A surface that mixes exposed aromatic and aliphatic side chains with charged groups and loop backbone poses a chemical problem: a binder must displace water from the greasy parts while compensating any polar group it buries. The target here, the minor tail protein of Pikminvirus pikmin, offered such a site, built from strands and flanking loops.

Target sequence: MVTTSIGASQNMGAPWGAFHGGVTTWNNVRYAKNGNIKIQLTDVSPGGVVFYKAVMKIWVCDINGNAILGPATVTKYWGSDSAWVTIGSFTPSRGGKTVIGPDGKPLGAFRLRTSFDHISLDSAGRPMPSPTWGSWTANLYHH

Starting nanobody (VHH): EVQLVESGGGLVQAGGSLRLSCVASGIDVEDAFIAWYRQPPGNERDWVATIAGSLIFYADSVKGRFTVSRDNAKNTLYLQMNSLEPEDTATYYCWDVEANIWGQGTLVTVSS

Backbone model:
Amino acid sequence: MVTTSIGASQNMGAPWGAFHGGVTTWNNVRYAKNGNIKIQLTDVSPGGVVFYKAVMKIWVCDINGNAILGPATVTKYWGSDSAWVTIGSFTPSRGGKTVIGPDGKPLGAFRLRTSFDHISLDSAGRPMPSPTWGSWTANLYHH
Amino acid sequence: EVQLVESGGGLVQAGGSLRLSCVASGIDVEDAFIAWYRQPPGNERDWVATIAGSLIFYADSVKGRFTVSRDNAKNTLYLQMNSLEPEDTATYYCWDVEANIWGQGTLVTVSS
């Protein structure tokens, strides 16, 4: 069981309307045993916005960046962590690269892909255009 | 597909009350960021209120007079308008901010 704090900066979706222009497939290669991969958003910080709803889509990808699990949808409001969301049940052979871990069990490679849609309010609670750039942090769980 | 339908507008005397409804389909109002706007005759749309999760925000001009509530079983938002003034005369819209979908509007006329 591994829980890791992760994060990045990326384009957040478009202002107004559900336009998903900010998809990123991350180069970081991670390794996991057979089992569920789960995510919990812990922060979204687009340009100092206080009140927001952030909707992240997240995939697990193989070593070549092809999606093999997901998308899962993770919703975060300001002021609290998101719920834990299961992206899917990972099988090491699907990652396209397998190594043997310290316990003698196979570990499969995986990468993450994320996109955001972000709704922002001003300090009075009036809807405002969402920033196109932001940062996020999350807890990643895998076996 | 997201749709919003407002109703409940009409003619009311100054000092009176009126309750508007915004019936949603294609989304759950419990999870949505929805705003009420109004457009006075010949003017731009003005922000009235936002419901976002458990929080509700109001424009200064309507605080203490207007109240937003939701009925999740009916998938409906309400705007209760009390102590109405002639300046409240407008077409009232609900807006799903995420989907960028507006309702058709409902006209409120407050006579002096």

All structures and outcomes were computed, so each verdict rests on a prediction and none on an experiment. Residues are numbered sequentially along each chain, without an antibody scheme. Each trial modified the best design so far, the incumbent, and was judged against it.

In trial 1, A to V at position 52 likely left complex formation unaffected. This CDR2 alanine had only grazed target W78 and L121, and valine merely grazed L121, while binder F57 lost target F51. The added methyl groups found no real packing, and alanine stayed.

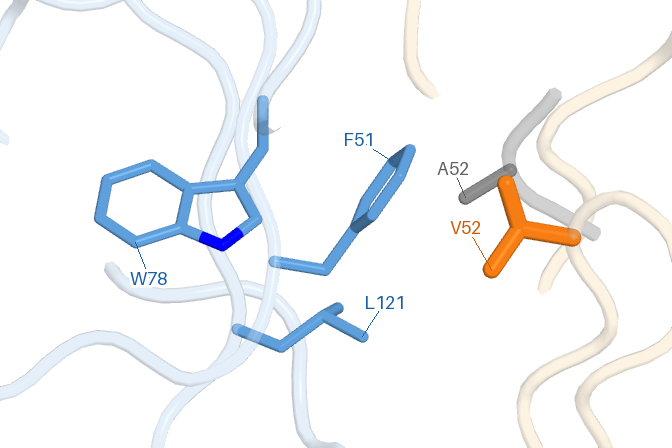
A to V at position 52, with the old side chain gray, the new one orange, and target F51, W78 and L121 blue. The close-ups each come from a single predicted structure, whose polar contacts are dashed; the description keeps to bonds found in a majority of the models.

Trial 2, G to R at position 53, gave a binder predicted to be tighter than the incumbent. The CDR2 glycine had no consistent partner, whereas arginine lay against target Y77, and binder F33 gained target W78. Arginine's long chain and flat cationic tip suit aromatic faces, which may explain the gain. R53 was carried forward.

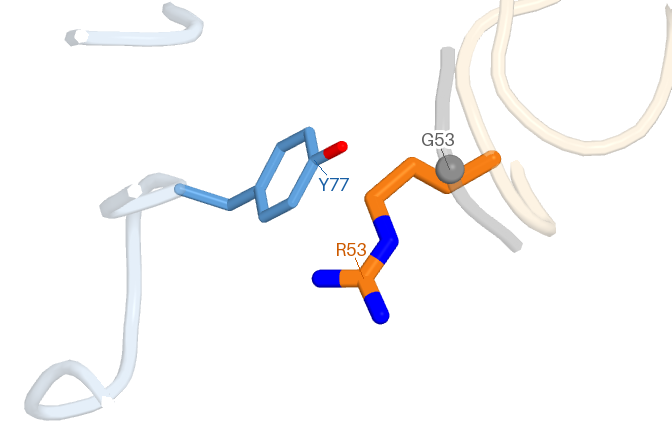
G to R at position 53, shown with target Y77.

With T to N at position 50, in trial 3, the binder was expected to underperform the incumbent. This CDR2 threonine both hydrogen-bonded to the backbone of target G125 and packed against L121. Asparagine kept only the bond, and binder F33 traded target K53, Y77 and W78 for P127. Threonine's methyl group probably suited the neighboring leucine better than an amide did. T50 remained.

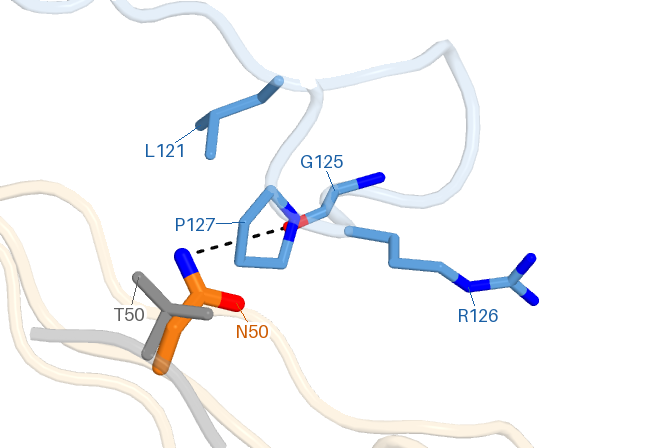
T to N at position 50, shown with target L121, G125, R126 and P127.

Trial 4 flagged A to K at position 35 as probably far looser than the incumbent. The CDR1 alanine had rested against target P127, but the variant could not be placed reliably. A long, charged side chain plausibly did not fit where a methyl group met a proline ring. Alanine was retained.

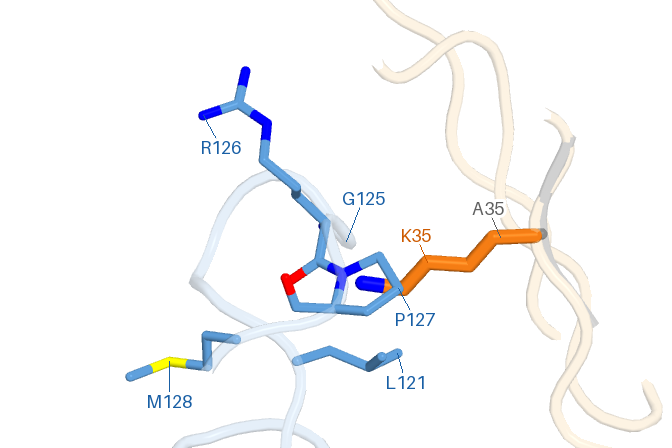
A to K at position 35, laid onto the earlier design's pose, with target L121, G125, R126, P127 and M128.

In trial 5, E to L at position 98 likely disfavored complex formation. The CDR3 glutamate had packed against target K53 and I119 and formed a salt bridge with K53. Leucine retained only I119, and binder F33 again exchanged target K53, Y77 and W78 for P127. Leucine apparently offered too little to replace the lost interactions, so the incumbent stood.

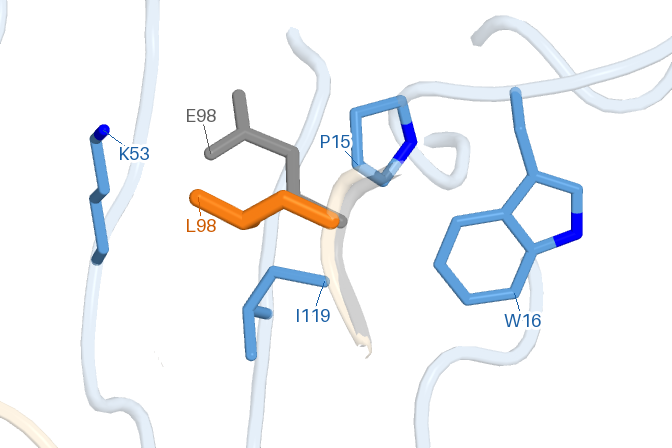
E to L at position 98, shown with target P15, W16, K53 and I119.

Trial 6, E to Y at position 98, came out as likely tighter than the incumbent. Tyrosine also surrendered the salt bridge, but it kept the packing against target K53 and I119 and reached P15, V55 and D117. Binder positions 97 and 98 both gained backbone hydrogen bonds to target W16. Read beside leucine, this suggested that the charge was dispensable if a broad ring covered enough surface in exchange. Y98 was adopted.

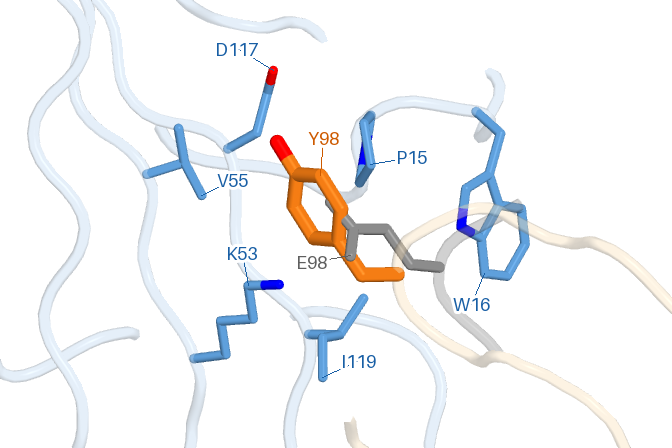
E to Y at position 98, shown with target P15, W16, K53, V55, D117 and I119.

With D to N at position 31, in trial 7, the binder was predicted to track the incumbent closely. Either residue at this CDR1 position made a backbone hydrogen bond to target Y77, an interaction that should depend little on side-chain charge. D31 stayed.

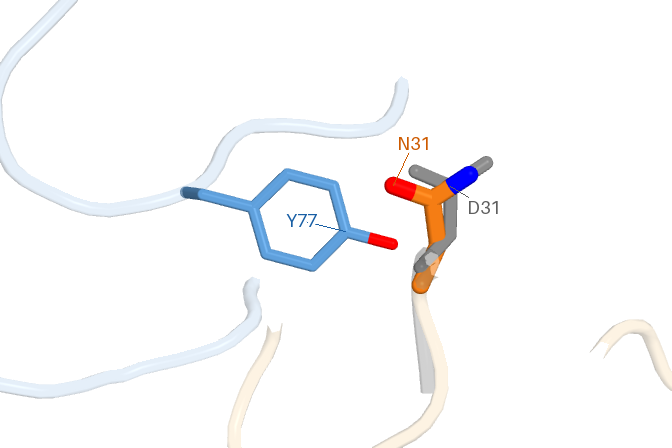
D to N at position 31, shown with target Y77.

Trial 8 marked F to Y at position 57 as much looser than the incumbent in the prediction. The CDR2 phenylalanine had touched target F51, L121, A124 and G125. Tyrosine lost F51, as did binder L55, and binder F33 lost target K53. The added hydroxyl may have shifted the ring and its neighbors, although these changes hardly explained so large a drop. The mutation was discarded.

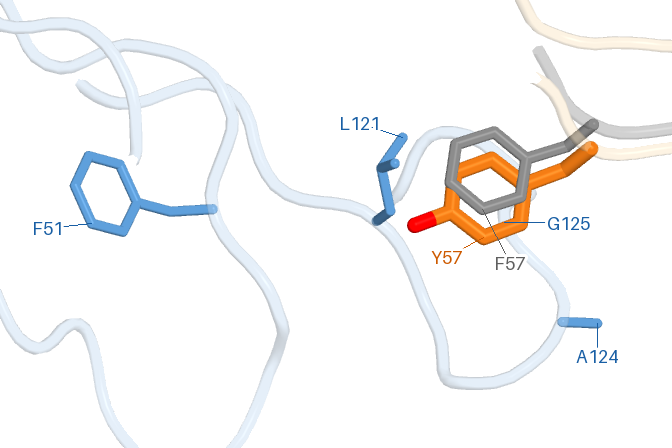
F to Y at position 57, shown with target F51, L121, A124 and G125.

In trial 9, L to P at position 55 likely hindered complex formation. Both residues lay against target F51 and W78, so the contacts offered no explanation. Proline restricts the backbone and lacks an amide hydrogen, and it may have strained CDR2. Leucine was kept.

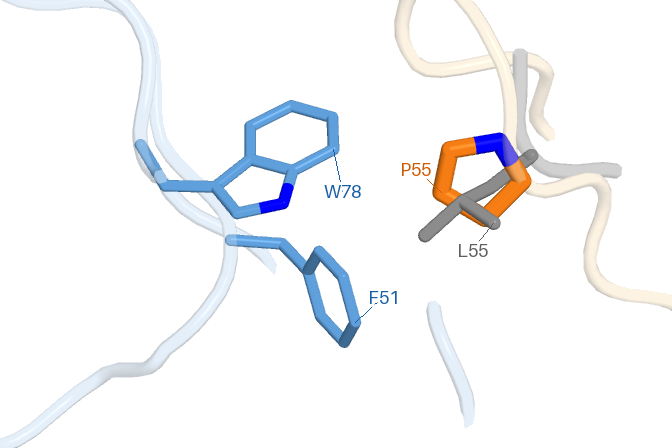
L to P at position 55, shown with target F51 and W78.

Trial 10 combined R to S at position 53, L to M at position 55 and F to L at position 57, and the binder was predicted to be far looser than the incumbent. In the incumbent, R53 met target Y77 and W78, L55 met F51 and W78, and F57 spanned F51, L121, A124 and G125. The variant had no dependable placement. Its CDR2 may have fitted the aromatic patch poorly, but no single mutation could be blamed, and none was kept.

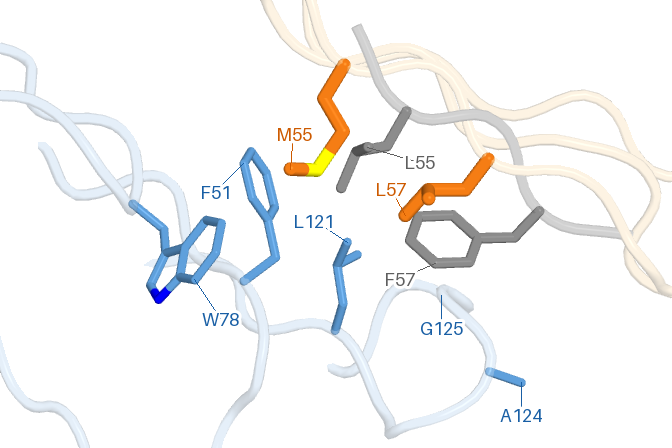
F to L at position 57 and L to M at position 55, shown with target F51, W78, L121, A124 and G125.

With E to R at position 30, F to K at position 57 and V to I at position 97, in trial 11, the binder was expected to outbind the incumbent. Position 30 in CDR1 had no stable target contact before or after. K57 kept target A124 and G125 but gave up F51 and L121. In CDR3, I97 preserved valine's backbone bond to target W16 and its packing against I119 and P127, while binder A35 lost P127. Isoleucine may have filled its space better, or the added positive charge may have helped, but the contacts did not explain the gain or apportion credit. All three mutations were carried forward.

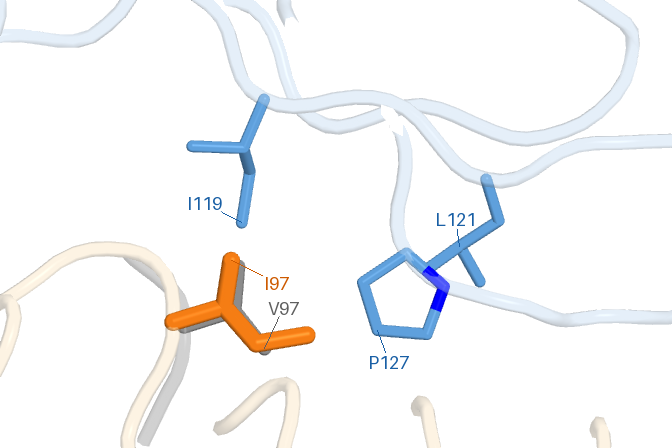
V to I at position 97, shown with target I119, L121 and P127.

Trial 12 flagged F to G at position 33 as probably far looser than the incumbent. This CDR1 ring had contacted target Y52, K53, Y77, W78, I119 and L121. Glycine only brushed Y52, and binder L55 lost target F51 and W78. The ring appeared to anchor the middle of the interface and support CDR2 packing as well. F33 remained.

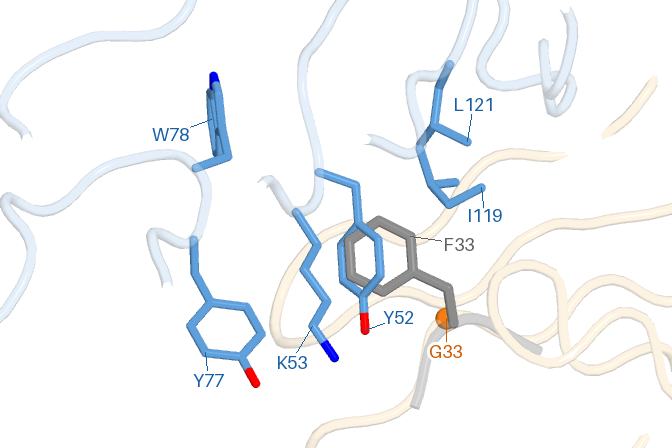
F to G at position 33, shown with target Y52, K53, Y77, W78, I119 and L121.

In trial 13, L to N at position 55, Y to F at position 98 and A to K at position 99 together likely disfavored complex formation strongly. L55 had covered target F51 and W78, Y98 had bridged P15 and the strands, and A99 in CDR3 had skimmed W16. No trustworthy complex emerged for the variant. An amide against aromatic rings, a missing hydroxyl or a new charge could each have contributed, and the set was dropped.

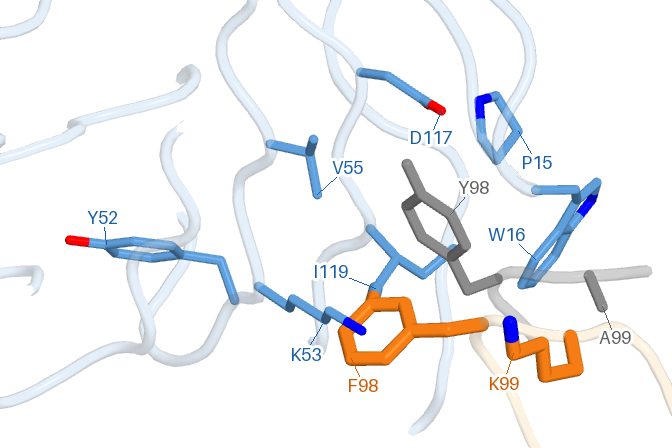
Y to F at position 98 and A to K at position 99, shown with target P15, W16, Y52, K53, V55, D117 and I119.

Trial 14, I to F at position 97, yielded a binder computed to be much looser than the incumbent. Phenylalanine kept isoleucine's contacts and added packing against target W16 and L121. However, binder F33 and L55 both lost target W78, and framework W47 lost target P127. The larger ring probably wedged its neighbors out of place, a reminder that local gains can cost contacts elsewhere. I97 stayed.

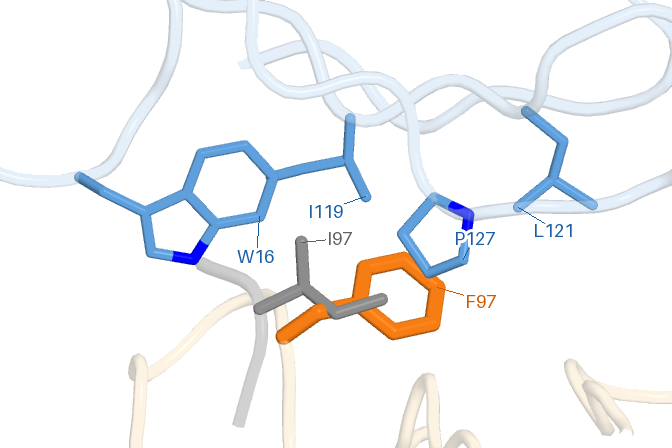
I to F at position 97, shown with target W16, I119, L121 and P127.

With N to G at position 100, in trial 15, the binder was predicted to fall far behind the incumbent. The CDR3 asparagine had leaned on target W16, which glycine scarcely reached, and binder F33 lost target L121. Removing the side chain may have both uncovered the tryptophan and made the loop more flexible. N100 was retained.

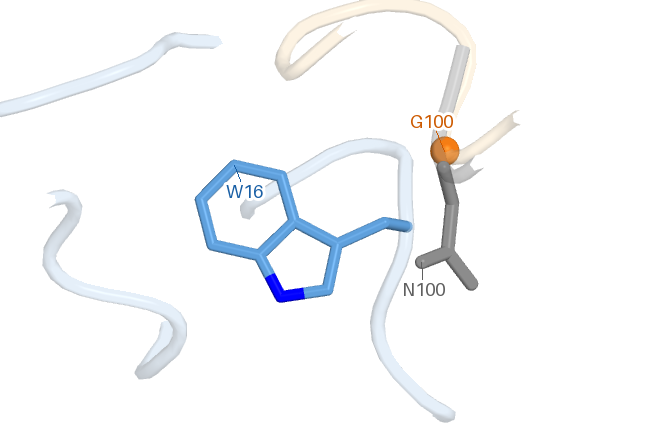
N to G at position 100, shown with target W16.

The best design overall came from trial 11. It carried R30, R53, K57, I97 and Y98 and ranked far above the start, with a moderately confident predicted interface.

Final sequence: EVQLVESGGGLVQAGGSLRLSCVASGIDVRDAFIAWYRQPPGNERDWVATIARSLIKYADSVKGRFTVSRDNAKNTLYLQMNSLEPEDTATYYCWDIYANIWGQGTLVTVSS

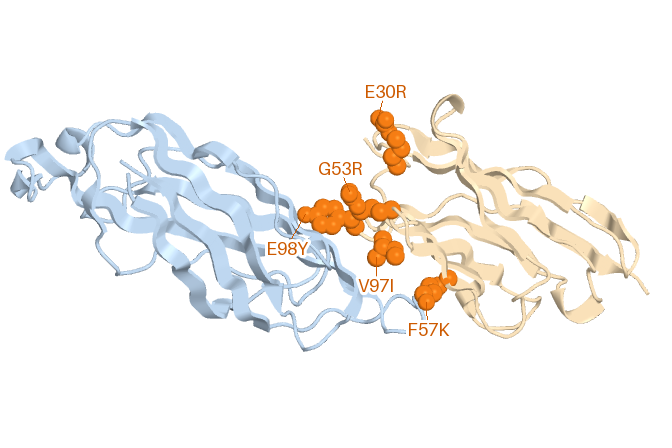
The whole final complex, with the target pale blue, the binder pale orange, and side chains that differ from the start as orange spheres.

The predictions favored a binder built around two aromatic residues: F33 on the target's central strands, and Y98 reaching from target P15 to K53, V55, D117 and I119. In CDR3 they favored a medium aliphatic residue at 97, backbone hydrogen bonds to target W16, and a side chain such as N100 against that tryptophan. In CDR2 they favored T50 for its combined packing and hydrogen bond, R53 against target Y77, and L55 against target F51 and W78. Binder W47 and W95 also contacted the target's loops but were never varied, and lysine at 57 was favored only as part of a combination. The changes to avoid, on these predictions, were glycine at 33 or 100, lysine at 35, asparagine at 50, proline at 55, tyrosine at 57, phenylalanine at 97 and leucine at 98.